Minibinder design against a Serratia DUF1090 family protein

A histidine set among charged side chains on one helix was the most distinctive residue of this site on a DUF1090 family protein from Serratia. The site also took in the target's hydrophobic N-terminal stretch and a helix bearing glutamines and tyrosines. The binder had 68 residues, forming two helices joined by a loop of glycines and aspartates. All structures and binding outcomes here were predictions, with no experimental measurements behind them.

Target sequence (possibly one domain of the protein): MVKYWLFFVAIVVCSGNVYAQSCAEQQRQVKIQMDYAKQYNNQAEMDRLQNALRDIRLHCEENQQTRRITLQKNIEQRQIALDAAVRSGDQEDIDYARKRLKHEQDRLEGLEH

Starting binder: DLEKQFRFFMNLKLEQAENIQKQLKIFYDGGGGDDDDEQQEKKQIEQALAAVIREIFLIIHLYIHLSN

The predicted pose of the binder on its target:
């Protein structure tokens, strides 16, 4: 019984999916796994998950802030481009600039989700 | 309890895969460019999805072998 847990848990925790999920979502998933490990009195897994949660709190917020700043700068640049396209009056340029701006806004929203 | 453990970890990984697919959809719904930073982020998200899919197959494989 306990040995099967080690195989499943090693797969789930060791995945490199941290880059694809927000800091809040990573913490949520670790807490869900901690609750499950507690239900089965698996102290070794509880300790591993506590370390994982600590690592997330230590490193993930800084990385997310750096990405947020980058995306905010991208949004500002795309707003400037949209303003220039509006002044030119070229509808094709306006449509393109709007799509580019929306895309960067979606990237920023996805970072926080 | 083997089936219960399988359902727990499978559901967790399926949720991870769904969330990653939603993030990846942003890069395919248009408006994106060929910027190096955007292409690198897209590649990283694709690699994360592939990793989760491999983990799902490993969980299934383990369940089948442990059930036999």
């Amino acid at each position: 019984m306990v040995k099967y847990w080690l195989f499943f848990v090693a797969i789930v925790v060791c995945s490199g999916n941290v880059y694809a999920q927000s800091c809040a979502e990573q913490q949520r998933q670790v807490k869900i796994q901690m609750d499950y490990a507690k239900q089965y009195n698996n102290q070794a897994e509880m300790d591993r998950l506590q370390n994982a949660l600590r690592d997330i709190r230590l490193h993930c917020e800084e990385n997310q802030q750096t990405r947020r700043i980058t995306l905010q700068k991208n949004i500002e640049q795309r707003q400037i481009a949209l303003d220039a396209a509006v002044r030119s009056g070229d509808q094709e340029d306006i449509d393109y600039a709007r799509k580019r701006l929306k895309h960067e806004q979606d990237r920023l929203e996805g970072l926080e989700h | 309890d083997l089936e219960k453990q399988f359902r727990f970890f499978m559901n967790l990984k399926l949720e991870q895969a769904e969330n990653i697919q939603k993030q990846l959809k942003i890069f395919y719904d248009g408006g994106g460019g060929d910027d190096d930073d955007e292409q690198q982020e897209k590649k990283q998200i694709e690699q994360a999805l592939a990793a989760v899919i491999r983990e799902i197959f490993l969980i299934i494989h383990l369940y089948i072998h442990l059930s036999n």

Each step changed the reference, meaning the best design so far, and was compared with it. Changes always name binder residues.

Step 1. L62A left predicted binding essentially unchanged. In helix 2, the leucine had rested against target F7 and F8, whereas alanine reached only F7. Elsewhere, binder Q23 lost its hydrogen bond to the backbone of target A20. A large side chain at 62 seemed dispensable in this design, but the change was not kept.

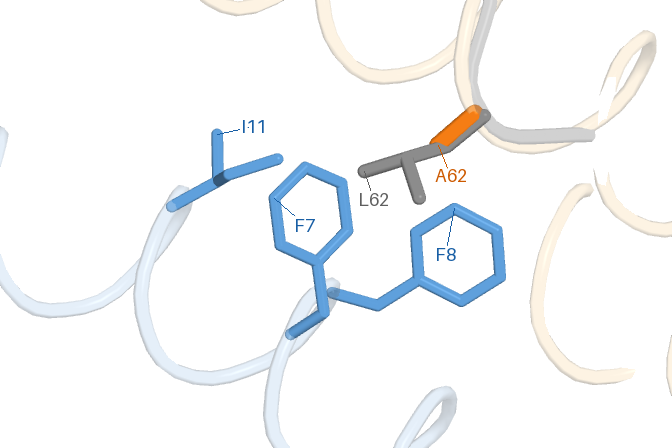
L62A beside target F7, F8 and I11, with the old side chain gray, the new one orange and target residues blue. Only one of the repeated predictions is pictured each time, with dashes for its possible hydrogen bonds; the text counts only contacts that most of the models share.

Step 2. L12V/Q23N reduced predicted binding. Both positions lay in helix 1, where L12 had leaned on target Q29 and Q33, and Q23 had touched target A20 and hydrogen-bonded to its backbone. The variant could not be placed reliably on the target. Each replacement was one carbon shorter, so either may have fallen short of its partners. The starting design remained the reference.

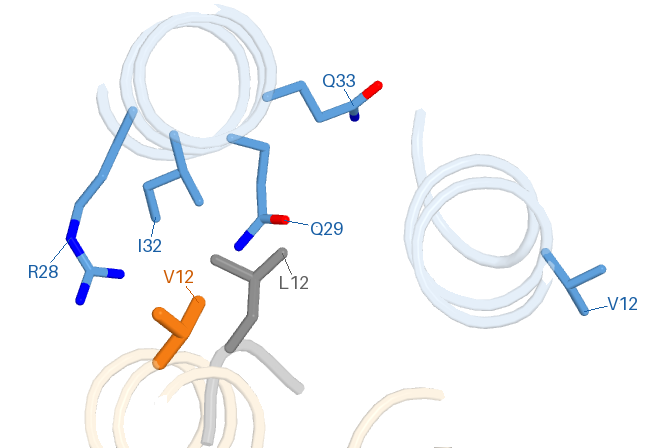
L12V with target V12, R28, Q29, I32 and Q33.

Step 3. With E41Y, predicted binding was greatly reduced. This helix 2 glutamate had formed salt bridges with target R67 and R107, and no dependable complex emerged with tyrosine in its place. A bulky, neutral ring probably could not stand in for a carboxylate between two arginines. E41 was retained.

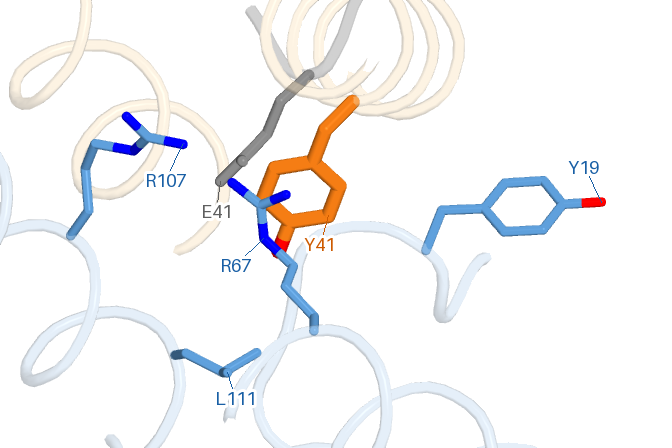
E41Y with target Y19, R67, R107 and L111.

Step 4. Predicted binding was reduced by E38D/L66V, both in helix 2. E38 had hydrogen-bonded to target H103 and lain against H103 and R107, close to the like-charged E104. L66 had covered target Y4. The variant's position was uncertain, and it was dropped. Aspartate kept the charge with less reach, and valine offered less hydrophobic surface, so either could have been responsible.

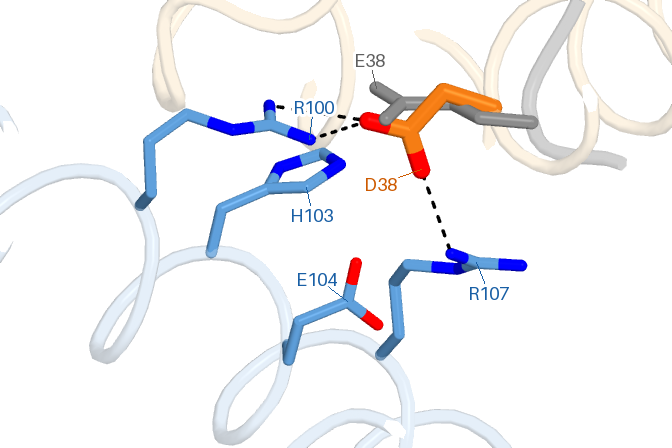
E38D with target R100, H103, E104 and R107.

Step 5. I20L/E38D brought a large reduction in predicted binding. I20, in helix 1, had sat against target A20, and leucine offered the same volume with different branching. E38 was again shortened at its contact with target H103 and R107. Without a trustworthy model of the complex, the two effects could not be separated. Neither change was kept.

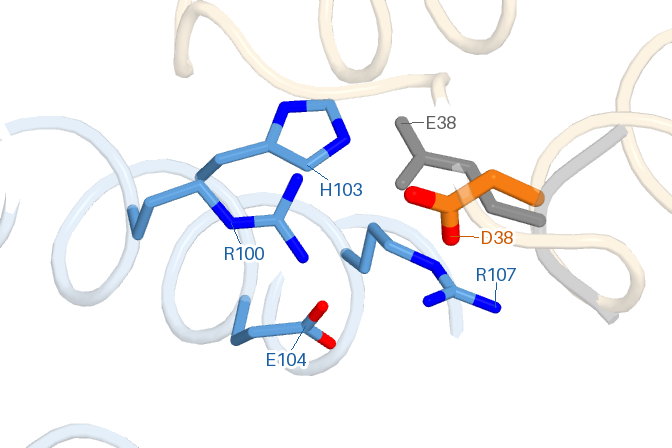
E38D with target R100, H103, E104 and R107, the variant overlaid on the reference pose.

Step 6. F8Y reduced predicted binding. The phenylalanine in helix 1 had nestled against target I32 and Y36, but the tyrosine variant found no convincing placement. The only addition was a hydroxyl, which may have been crowded or left without a hydrogen-bond partner on this largely nonpolar patch. Binder F8 stayed.

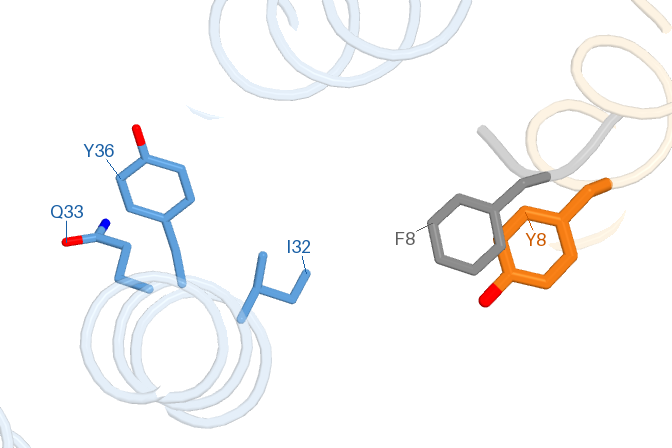
F8Y with target I32, Q33 and Y36.

Step 7. After K13H/G32T, predicted binding was about the same. K13, in helix 1, had touched target V12 and hydrogen-bonded to its backbone and to S15, while the shorter histidine made no lasting contact. In the loop, G32 had only grazed target R100 and H103, and threonine settled against Y96 and R100. Binder L12 also lost contact with target Q29. Gains and losses may have cancelled, and the reference stood.

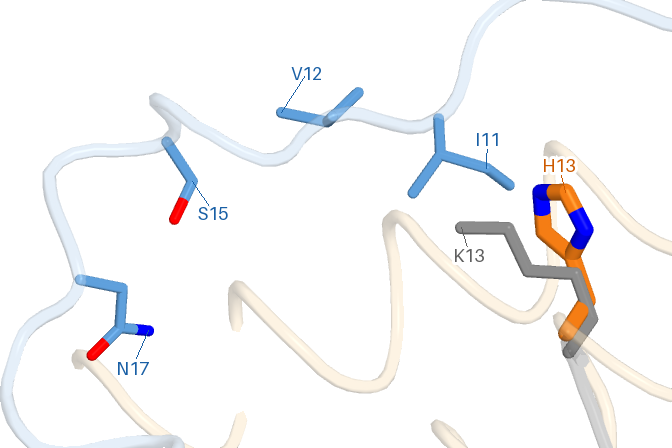
K13H with target I11, V12, S15 and N17.

Step 8. E38D/E55H greatly reduced predicted binding and was discarded. E55, in helix 2, had rested on target S15, and E38 had engaged H103 and R107. No reliable binding geometry was obtained. All three variants carrying E38D had now fared worse, which suggested that glutamate's length mattered, although that change was never tested alone.

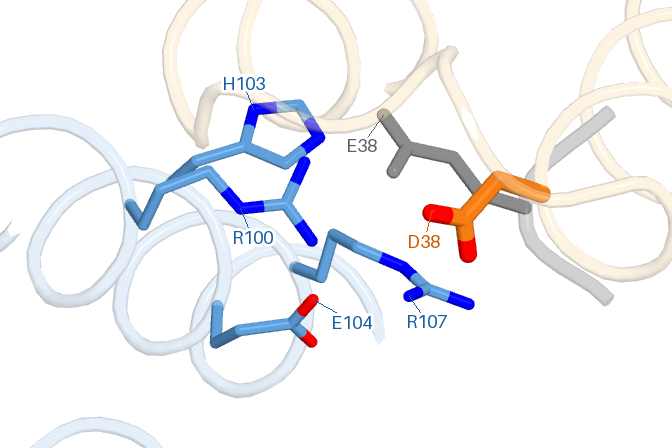
E38D with target R100, H103, E104 and R107, the variant superposed on the reference pose.

Step 9. G33Y made no appreciable difference to predicted binding. The loop glycine had scarcely reached target R100, whereas tyrosine spread across Y96, R100 and H103. Meanwhile, binder I26 lost its backbone hydrogen bond to target H103, and binder F27 came away from target R107. The ring appeared to trade old contacts for new ones, and it was not adopted.

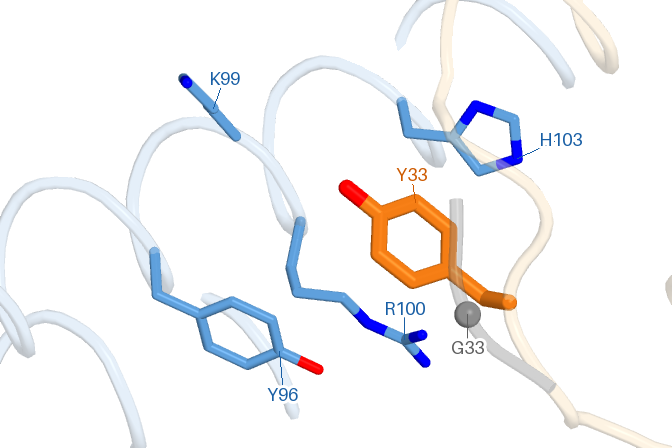
G33Y with target Y96, K99, R100 and H103.

Step 10. Predicted binding was greatly improved by K13R/G30F. Arginine replaced the lysine's contacts at target V12 and S15 with a hydrogen bond to the backbone of I11. At the end of helix 1, G30 had only brushed target H103, while phenylalanine lay across K99, R100 and H103. Binder L2, Q5 and F8 gained contacts with target L6, Y40 and Q33, respectively, though a few others were lost, including the packing of binder E38 on target H103. An aromatic ring suits the long hydrocarbon stems of lysine and arginine, and phenylalanine favors a helix more than glycine does. Both were plausible benefits, but neither change was tested separately. The pair entered the reference.

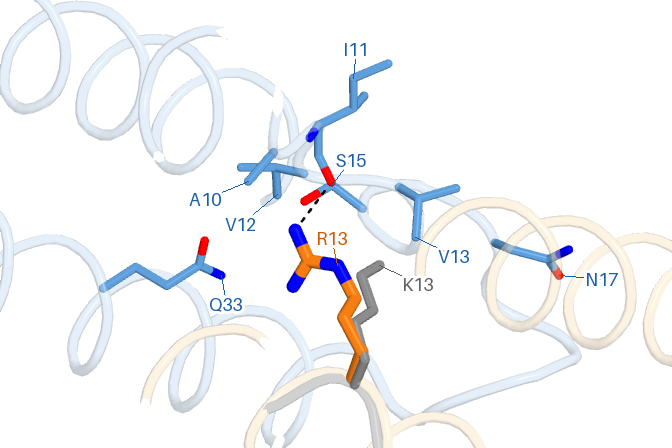
K13R with target A10, I11, V12, V13, S15, N17 and Q33.

Step 11. K4E/Q23K improved predicted binding and became part of the reference. Near the start of helix 1, K4 had made a backbone hydrogen bond with target Y36, and glutamate instead hydrogen-bonded to Y40. Q23, by then, had rested on target G110. Lysine touched both A20 and G110 and hydrogen-bonded to the backbone of each. Its long, flexible side chain seemed suited to bridging these two parts of the target, but the gain could have come from either change.

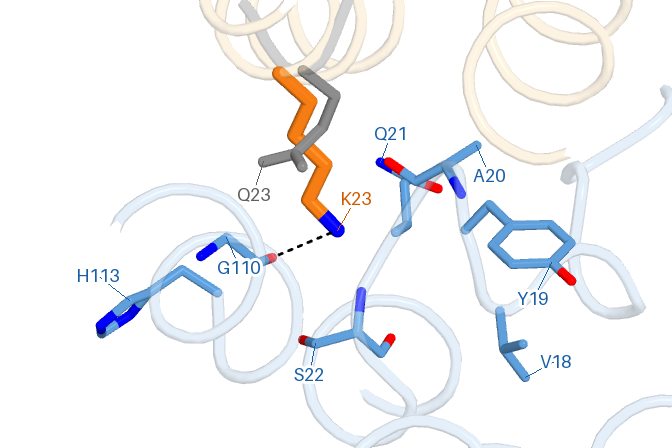
Q23K with target V18, Y19, A20, Q21, S22, G110 and H113.

Step 12. With D34N/E38K, predicted binding was sharply reduced. D34, in the loop, had been in only marginal contact with target R100. E38 had formed a salt bridge with that arginine, alongside its contacts with H103 and R107. The variant had no well-defined position and was dropped. Removing two negative charges and adding a positive one near these arginines probably outweighed any relief of repulsion from target E104.

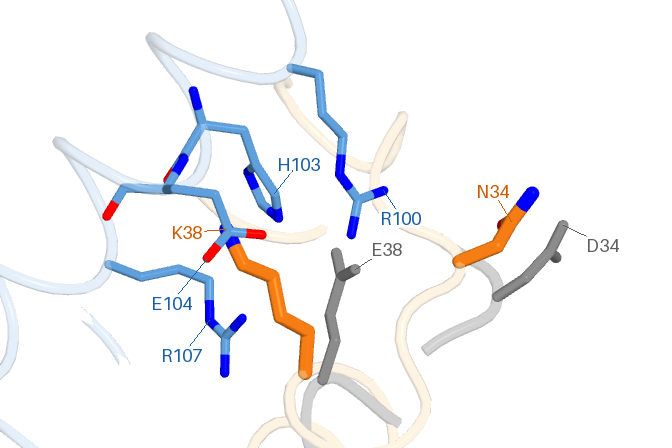
E38K and D34N with target R100, H103, E104 and R107, the variant overlaid on the reference pose.

Step 13. E15Y caused a large reduction in predicted binding. The helix 1 glutamate had paired with target R28, despite lying near the like-charged E25. With tyrosine, the complex could not be modelled with confidence. Loss of the salt bridge was a likely cause, perhaps compounded by the ring's bulk. E15 was kept.

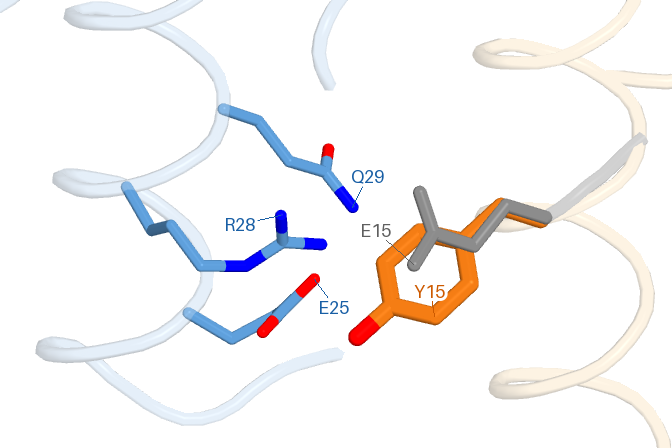
E15Y with target E25, R28 and Q29, the variant superposed on the reference pose.

Step 14. Predicted binding was reduced with E15Q/V52I. Glutamine, similar in size to glutamate but neutral, gave up the salt bridge and barely reached target R28. Neither valine nor isoleucine at 52, in helix 2, made steady contact with the target. Binder Q44 also lost its backbone hydrogen bond to target N17. Together with step 13, this pointed to a need for negative charge at 15, although V52I could have contributed. The reference did not change.

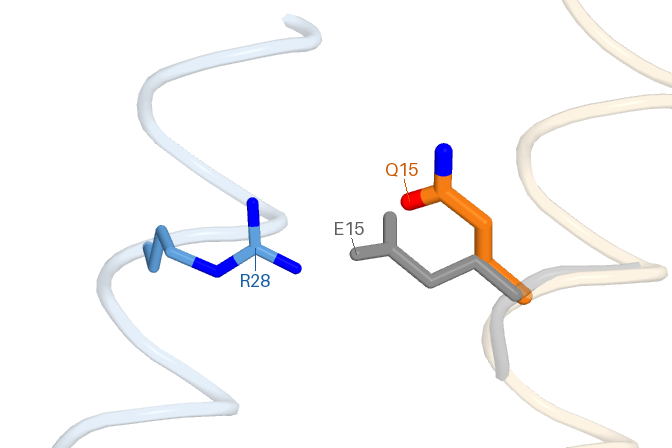
E15Q with target R28.

Step 15. F9Y greatly reduced predicted binding. In helix 1, F9 had fitted against target L6, F7 and Y36, and the tyrosine variant could not be positioned reliably. As at the neighboring position 8, a polar hydroxyl appeared unwelcome among hydrophobic partners, so the phenylalanine stayed.

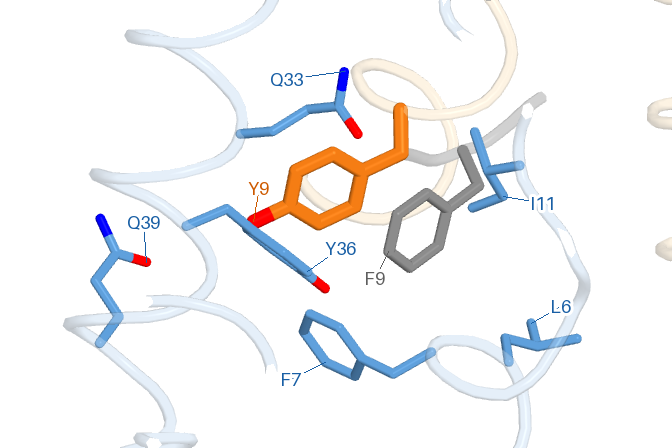
F9Y with target L6, F7, I11, Q33, Y36 and Q39, the variant overlaid on the reference pose.

Step 16. Following D35E, predicted binding was effectively unchanged. The loop aspartate had formed salt bridges with target R78 and R100 while sitting close to E104. Glutamate kept only the R78 bridge but no longer lay near E104. Losing one attraction and one repulsion may have evened out, and D35 was left in place.

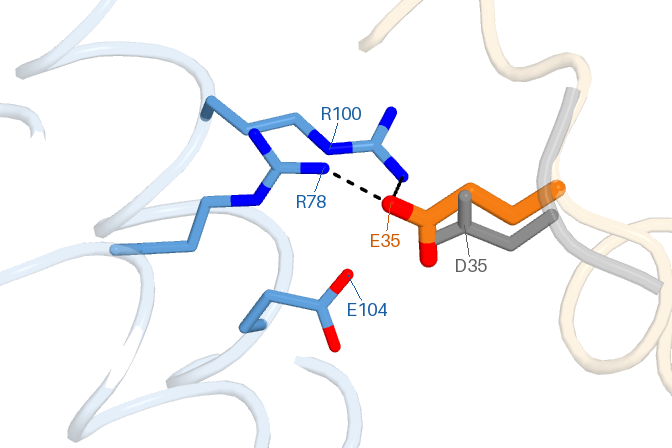
D35E with target R78, R100 and E104.

Step 17. Q44Y improved predicted binding and was carried forward. The helix 2 glutamine had made a backbone hydrogen bond with target N17 and rested on Y19. Tyrosine kept only the hydrogen bond, so its own contacts did not explain the gain. Elsewhere, binder Q16 and L58 gained packing on target Q21 and V9, respectively, and binder F30 formed a backbone hydrogen bond with target K99. Binder E15 and D35 also ceased to lie near like charges. A subtle reseating of the interface may have been responsible.

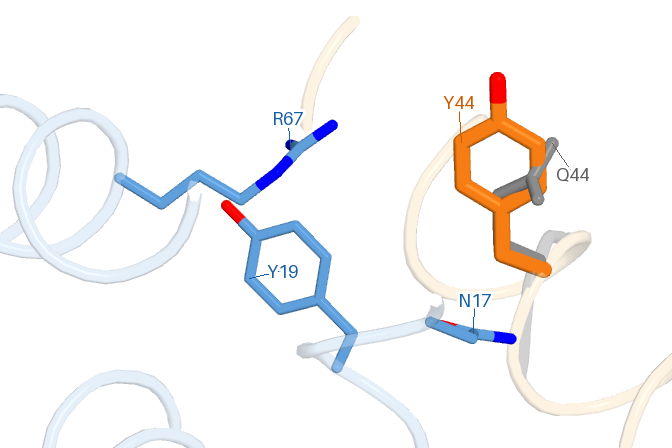
Q44Y with target N17, Y19 and R67.

Step 18. D1W/K23M greatly reduced predicted binding. At the binder's N-terminus, aspartate had only skimmed target Y40, and tryptophan did no more than skim W5 and Y40. Methionine at 23 lay against target A20 and Q21 but, lacking lysine's amino group, lost the hydrogen bonds to A20 and G110. The binder shifted: its Q5 and F9 left target L6, and its E15 again approached target E25, despite new contacts with target Y36 and F8. Losing the lysine bridge was a plausible cause, though D1W could not be excluded. The pair was rejected.

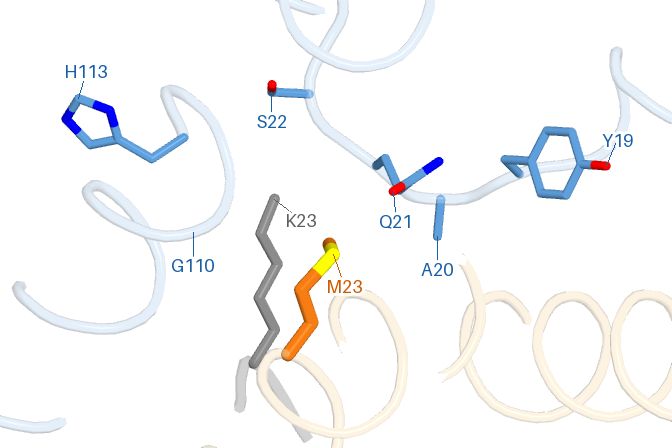
K23M with target Y19, A20, Q21, S22, G110 and H113.

The best design overall came from step 17 and carried K4E/K13R/Q23K/G30F/Q44Y. Its predicted binding was greatly improved over the start, and its interface was modelled with confidence.

Final binder: DLEEQFRFFMNLRLEQAENIQKKLKIFYDFGGGDDDDEQQEKKYIEQALAAVIREIFLIIHLYIHLSN

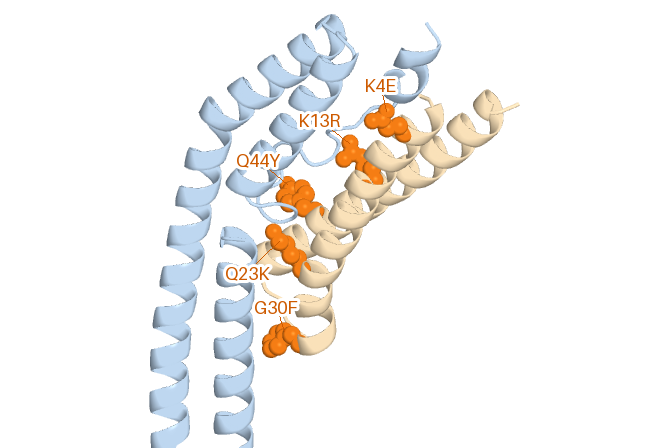
The final complex, with the target pale blue, the binder pale orange and side chains that differ from the start as orange spheres.

The predictions favored a binder that met this target's hydrophobic residues with nonpolar rings and its arginines with acids. Phenylalanine suited binder position 8, against target I32 and Y36, and position 9, against L6, F7 and Y36. Glutamate suited binder position 15, facing target R28; position 41, facing R107; and, on evidence from paired changes, position 38, facing R100, H103 and R107.

Binder F30 over target K99, R100 and H103, and binder K23 between target A20 and G110, also belonged to the favored interface. Each arrived with a partner, R13 and E4 respectively, so their individual contributions remained open. Tyrosine was favored at binder position 44, perhaps indirectly.

The predictions argued against tyrosine at binder positions 8, 9, 15 and 41 and, less directly, against shortening or reversing the charge of E38 or replacing K23 with methionine. Extra contacts from loop positions 32 and 33 brought no net predicted benefit in the variants tried, while positions 35 and 62 tolerated the modest changes made there.